Substitutions in a minibinder against the archaeal UPF0201 protein IPdc08_01048

Our target is the archaeal UPF0201 protein IPdc08_01048, or possibly one domain of it: MKISLKAVIYPTENSEKVSKAVKNIFPDLKLEVEKRKGYSVIKGKAKEIKALEKLYKMLRKEKILDTARNALMRTKQEDKVFFTINKQAAYVGRLNFSVESTLGAIEVEIEDGNIDVFIDWLAPETFEGKEI

Our starting design is a minibinder of 65 residues: MSLEDKIFEIIKKEGYKLFRKIRDIIEEMIANREPGAYAILRIKQGFEKIFLMGVQEYEEAREAQ

A model of the two together, with the target as the first chain:
Amino acid sequence: MKISLKAVIYPTENSEKVSKAVKNIFPDLKLEVEKRKGYSVIKGKAKEIKALEKLYKMLRKEKILDTARNALMRTKQEDKVFFTINKQAAYVGRLNFSVESTLGAIEVEIEDGNIDVFIDWLAPETFEGKEI
Amino acid sequence: MSLEDKIFEIIKKEGYKLFRKIRDIIEEMIANREPGAYAILRIKQGFEKIFLMGVQEYEEAREAQ
């Protein structure tokens, strides 16, 4: 399993707040900051599913499993899925999948040899609002 | 400094201040689960995106001179 994370820090954003937004969802990721011309980029990598444990819990607490599953299924490739997380929501401890209206949201890519098993673990199908 | 450069510097300075301030308020709205928070966020980000693109475009043109 390979977990890759990227978040752009725009000039109108506070770098410490963007970093906190990432850590609120992925507390165990080691983060590096790359400076670019006019902006910065936070990057994170992990190889273990443990790095996603907080995300797993938050999806259930916020009751957004169906939304998350739809996002994963729309982006599924052979061994990979992508999803984006709203930075402003993440900063205050909320989880919101927002693909378009976010200025370079928190971008997450997951690569795994059993990607369908991973999707079912993270965001299983639900029936009447319950995991099945 | 040209009139064009003067107005640009005002727009840049006030724009950064505006978007940073609005961000703080939106964060509070999201934390409080206010139902319009994400709609307001989308509006703010639309203007912010155009603003950032315009600032970058002007600065690149000025560097090329």

The site combines loops and helices. The target's loop from Y10 to N14 meets binder Y16, F19, R20 and R23 on the first helix, and E48, F51 and L52 on the second. Target K17, Q88, A89, Y91, V92 and R94 receive the later part of the first helix, while target T102 and L103 lie against the second. All structures and outcomes here are computed, with nothing measured in a laboratory.

Trial 1 makes the substitution R23D in the binder's first helix, and predicted affinity increases greatly. The arginine hydrogen-bonds to the backbone of target T12 and rests against E13, whereas the aspartate has no lasting contact. Meanwhile, binder R20 gains a hydrogen bond to the backbone of target E13, and binder E27 settles against target K17. Removing a long side chain may let its neighbours fit better. This design becomes the running best.

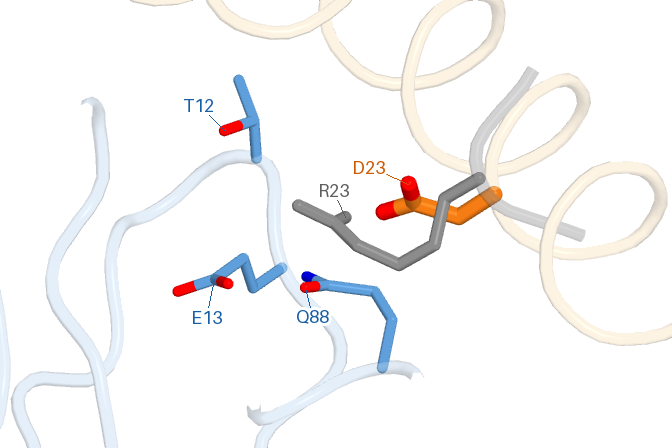
R23D near target T12, E13 and Q88, with the old side chain in gray, the new one in orange and target residues in blue. Only one of the repeated predictions is pictured each time, with dashes for its possible hydrogen bonds; the discussion ignores those that don't recur across predictions.

Trial 2 combines E27F and E48Q, and computed binding goes down sharply. Phenylalanine at 27 gives up the salt bridge to target K17, though it still touches K17, Y91 and V92 and adds Q88. Glutamine at 48 keeps the hydrogen bond to target T12 but loses its packing with T12 and L103, and binder K49 leaves target T102. Either substitution could be responsible, and the pair is set aside.

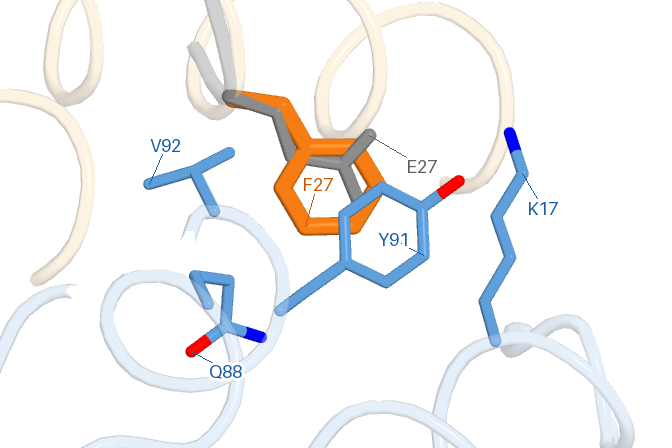
E27F with target K17, Q88, Y91 and V92.

Trial 3 pairs E27F with E57K, and predicted affinity is higher. F27 again trades the salt bridge for an aromatic ring lying among target K17, Q88, Y91 and V92, and binder L52 now reaches target L103. Position 57, on the second helix, has no stable contact before or after. The ring plausibly suits this partly hydrophobic patch, but the charge reversal at 57 may also contribute. Both substitutions join R23D in the running best.

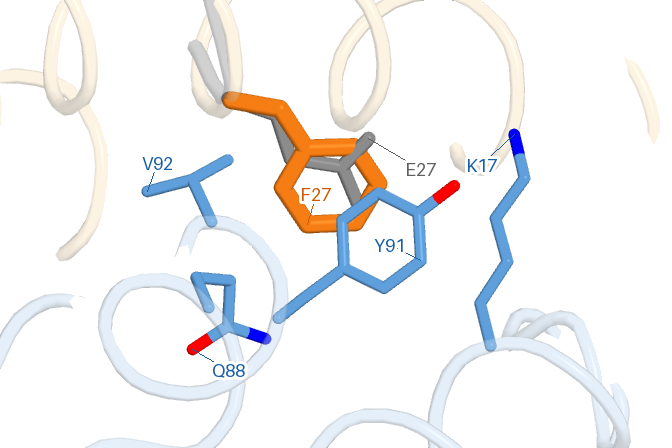
E27F among target K17, Q88, Y91 and V92.

In trial 4, K13E with K49M is predicted to be severely damaging. In the running best, binder K13 on the first helix does not engage the target, while K49 on the second leans on target T102. The variant cannot be placed reliably, so we have no new contacts to read. Location makes K49M the likelier cause, although this pair alone cannot establish that.

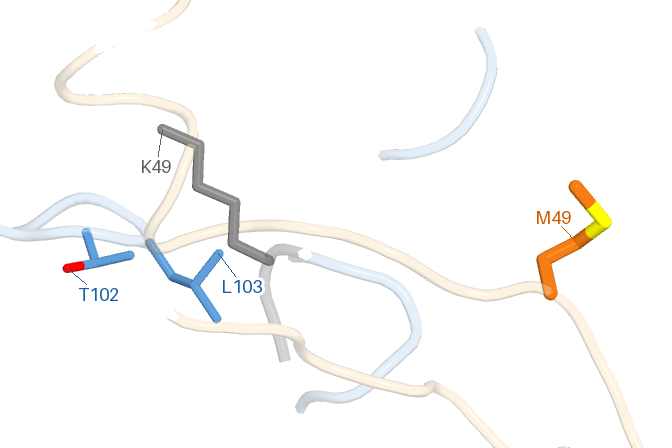
K49M laid onto the earlier design's pose, with target T102 and L103.

Trial 5 brings together E48Q and K49M, and predicted affinity is far lower. These substitutions remove neighbouring charges from the second helix, where E48 hydrogen-bonds to target T12 and touches L103, and K49 meets T102. No dependable binding arrangement emerges. This stretch may need its charged side chains to sit against the target's loops.

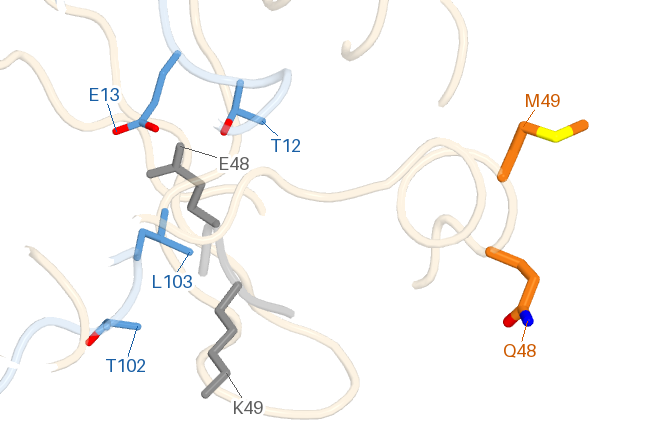
E48Q and K49M laid onto the earlier design's pose, with target T12, E13, T102 and L103.

With G15A and R33G in trial 6, predicted affinity decreases. Position 15 in the first helix has no regular target partner in either form. R33, in the binder's connecting loop, lies against target R94 despite their shared positive charge, and glycine removes both the repulsion and the packing. Perhaps that packing is worth its cost, or glycine loosens the loop, but G15A could also be the cause.

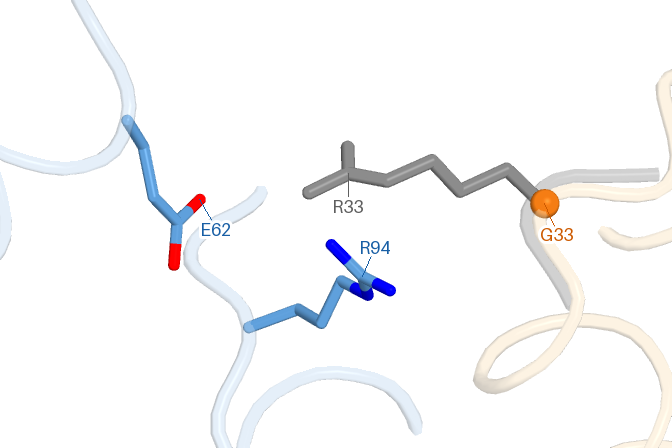
R33G with target E62 and R94.

Trial 7 introduces Y38N and Q45D, and computed binding goes down steeply. On the second helix, Y38 normally covers target A89 and N96, and Q45 rests on target T102 and L103. The variant's placement is uncertain. Both replacements are shorter, and one would bring a charge near a leucine, so poorer packing is a reasonable guess.

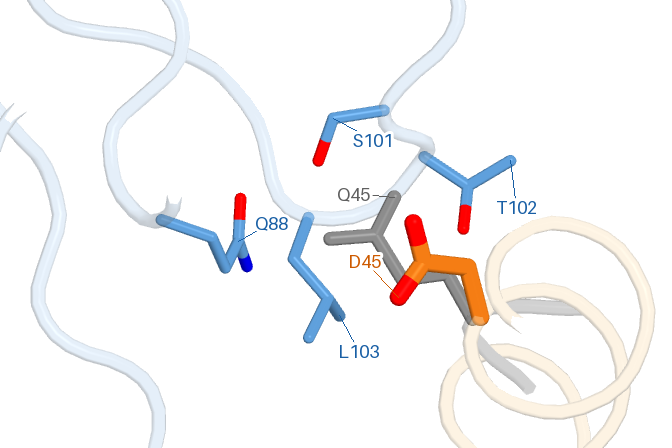
Q45D with target Q88, S101, T102 and L103.

Trial 8, F27L with E48D, is predicted to be tolerated, with essentially no change. Leucine keeps target Q88 and Y91 but loses K17 and V92. Nearby, binder I30 and Y38 shed some packing, while I30 gains a backbone hydrogen bond to target R94. Aspartate at 48 preserves the hydrogen bond to target T12 and the contact with L103, suggesting that a shorter acid can serve here. The running best stays as it is.

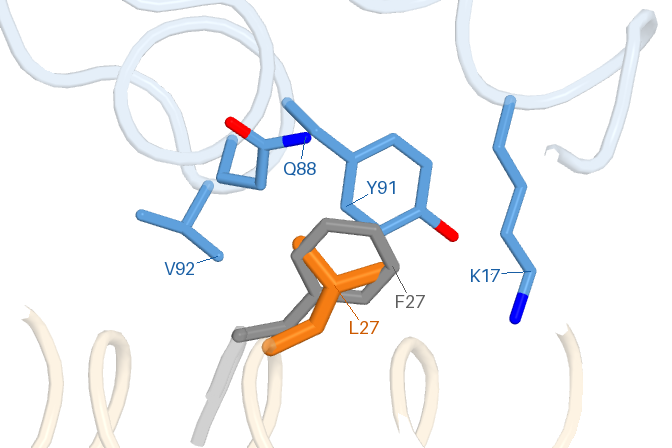
F27L with target K17, Q88, Y91 and V92.

Trial 9 makes K49M alone, and predicted affinity decreases greatly. The lysine lies against target T102, and with methionine the complex has no trustworthy arrangement. This substitution is therefore enough to account for the losses in trials 4 and 5. Methionine has a similar reach, so the missing feature is probably the charged amino group, although the contact with T102 does not reveal why.

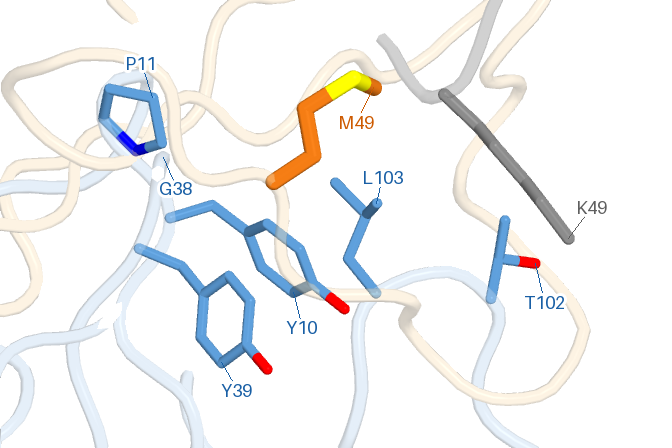
K49M laid onto the earlier design's pose, with target Y10, P11, G38, Y39, T102 and L103.

Trial 10 takes E48Q by itself, and predicted affinity is much lower. Glutamine retains the hydrogen bond to target T12 and the packing with T12 and L103. The differences appear elsewhere: binder Q45 loses target T102 and L103, binder F27 loses target V92, and binder D23 approaches the similarly charged target E13. Since aspartate is tolerated in trial 8, we can infer that negative charge at 48 matters more than length.

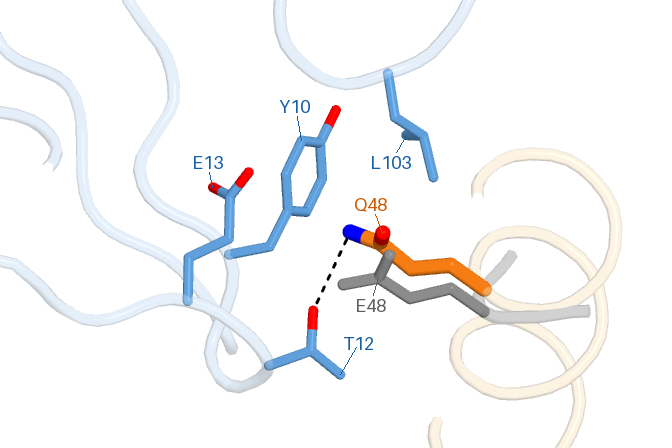
E48Q with target Y10, T12, E13 and L103.

In trial 11, R62K leaves computed binding about level. Neither residue, near the end of the binder's second helix, holds on to the target, and the positive charge is conserved. Binder L52 slips away from target L103 at no evident cost. The substitution is not carried forward.

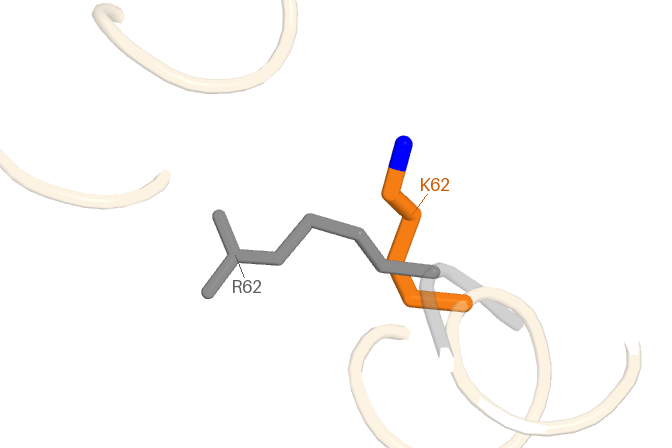
R62K, with no target residue close enough to be drawn.

Trial 12, I25K, is predicted to be highly damaging. I25 in the first helix has no persistent target contact, and the variant cannot be positioned with confidence, so contacts do not explain the result. The isoleucine may help hold the binder's helices together, a job for which a charged lysine is poorly suited.

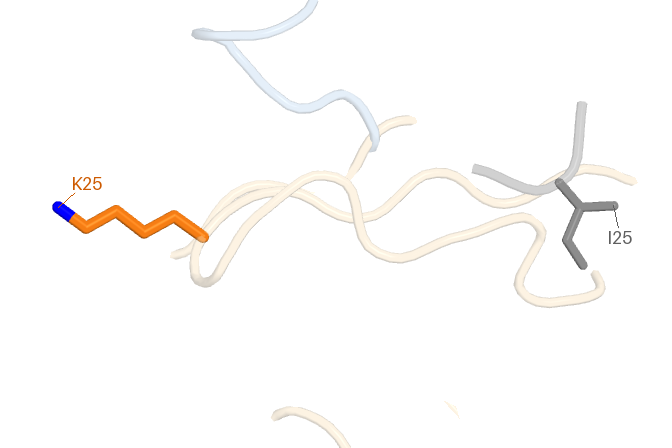
I25K laid onto the earlier design's pose, with no target residue close enough to be drawn.

Trial 13 combines F19R and L41F, and predicted affinity decreases sharply. In the running best, F19 on the first helix touches target T12, and L41 on the second touches target Q88. How the variant would sit is unresolved. Arginine puts a charge into a packing position, and phenylalanine may crowd a space that fits leucine, but we cannot separate their effects.

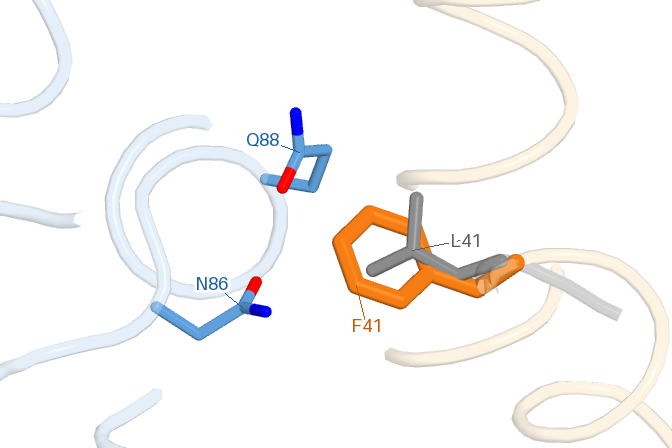
L41F laid onto the earlier design's pose, with target N86 and Q88.

With F8H in trial 14, predicted affinity is about the same. This position, early in the first helix, stays out of the interface with either ring, which may be why a more polar one is accepted. Only the contact between binder L52 and target L103 disappears, and the running best keeps F8.

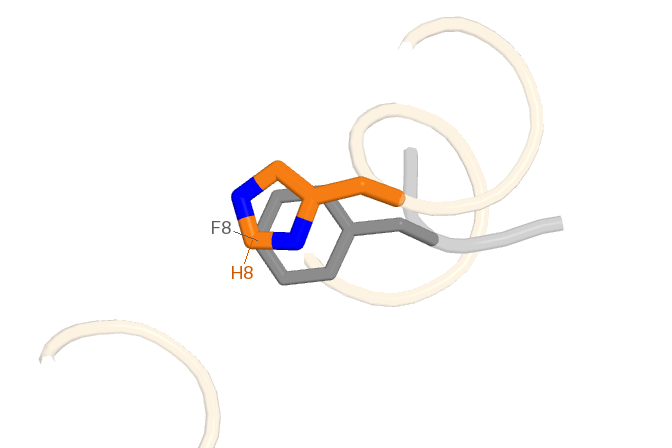
F8H, with no target residue near enough to show.

Trial 15 makes K13E alone, and it is predicted to be tolerated, without a gain. Binder position 13 has no settled target contact with either charge, and L52 again lets go of target L103. This supports K49M as the source of the damage in trial 4. The running best is unchanged.

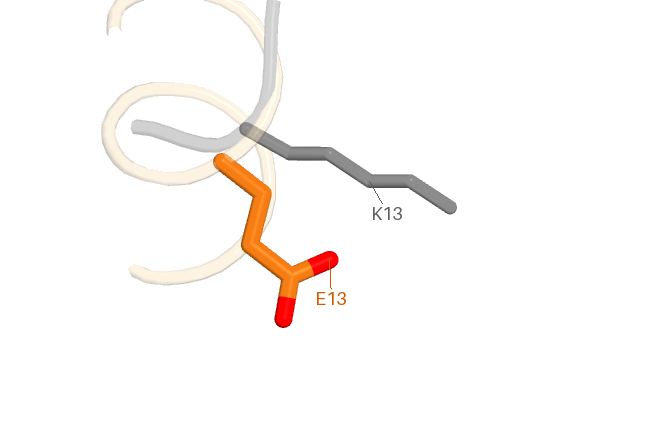
K13E, with no target residue near enough to show.

In trial 16, F27I and Q45F together make computed binding go down a long way. The ring lying among target K17, Q88, Y91 and V92 becomes a smaller, branched side chain, while the glutamine against target T102 and L103 becomes a bulky ring. The variant has no reliable placement, so a poor fit at either patch remains possible.

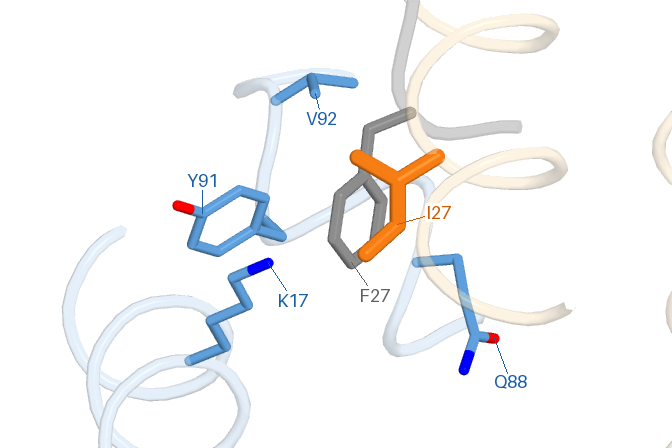
F27I with target K17, Q88, Y91 and V92.

Trial 17 introduces R20Y and F27D, and predicted affinity is far lower. Tyrosine keeps the hydrogen bond to the backbone of target P11 and lies against T12 and E13. Aspartate forms a salt bridge with target K17 and a hydrogen bond with Q88, which binder D23 and I26 also now reach. These added contacts do not explain the loss. Placing a short acid against target Y91 and V92 may be costly, as may removing the charge of R20.

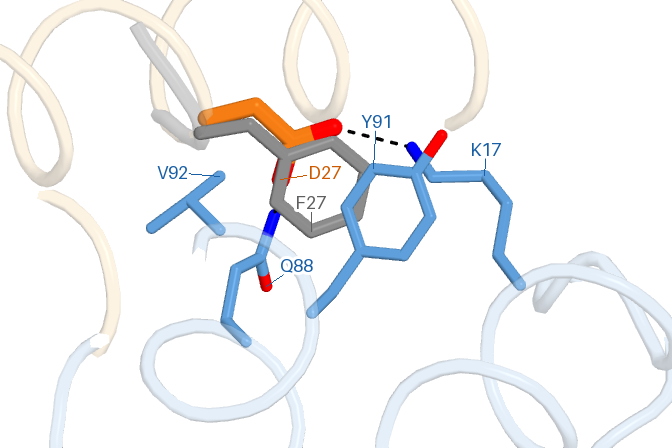
F27D with target K17, Q88, Y91 and V92.

The best design overall comes from trial 3. It carries R23D, E27F and E57K, with a confidently modelled interface and much higher predicted affinity than the start.

Its sequence is: MSLEDKIFEIIKKEGYKLFRKIDDIIFEMIANREPGAYAILRIKQGFEKIFLMGVQKYEEAREAQ

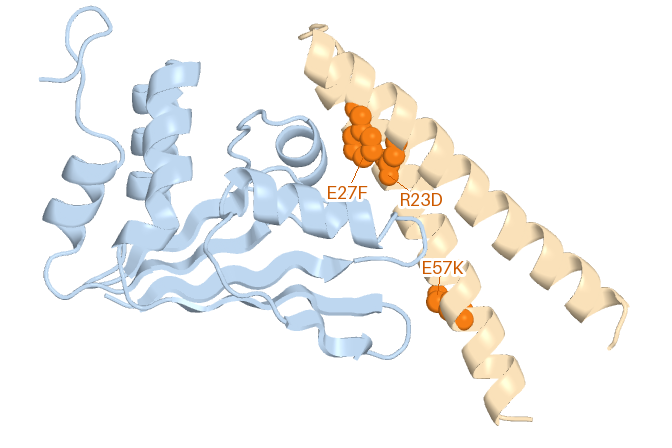
The whole final complex, with the target in pale blue, the binder in pale orange and the side chains that differ from the start as orange spheres.

So what does this target want? The predictions favor a binder that surrounds the target's loop at P11 and T12 with the hydrophobic side chains of Y16, F19, F51 and L52, and with hydrogen bonds from R20 and E48. The clearest preferences, each isolated by a single substitution, are aspartate over arginine at binder position 23, an acid over an amide at 48, and lysine over methionine at 49.

At the target's patch from Q88 to V92, the predictions favor designs with phenylalanine or leucine at binder position 27, although that position never changes alone. Binder I30, A31, Y38 and L41 complete this surface, R33 meets target R94, and Q45 meets target T102 and L103. Binder D24 and E63 supply acids for target K17 and K37, respectively.

The predictions argue against neutralizing binder positions 48 or 49, and against replacing the hydrophobic I25 with lysine. Less certainly, because the evidence comes from pairs, they favor keeping G15, F19, R20, R33, Y38, L41 and Q45. Positions 8, 13 and 62 accept the substitutions tried with little change in predicted affinity.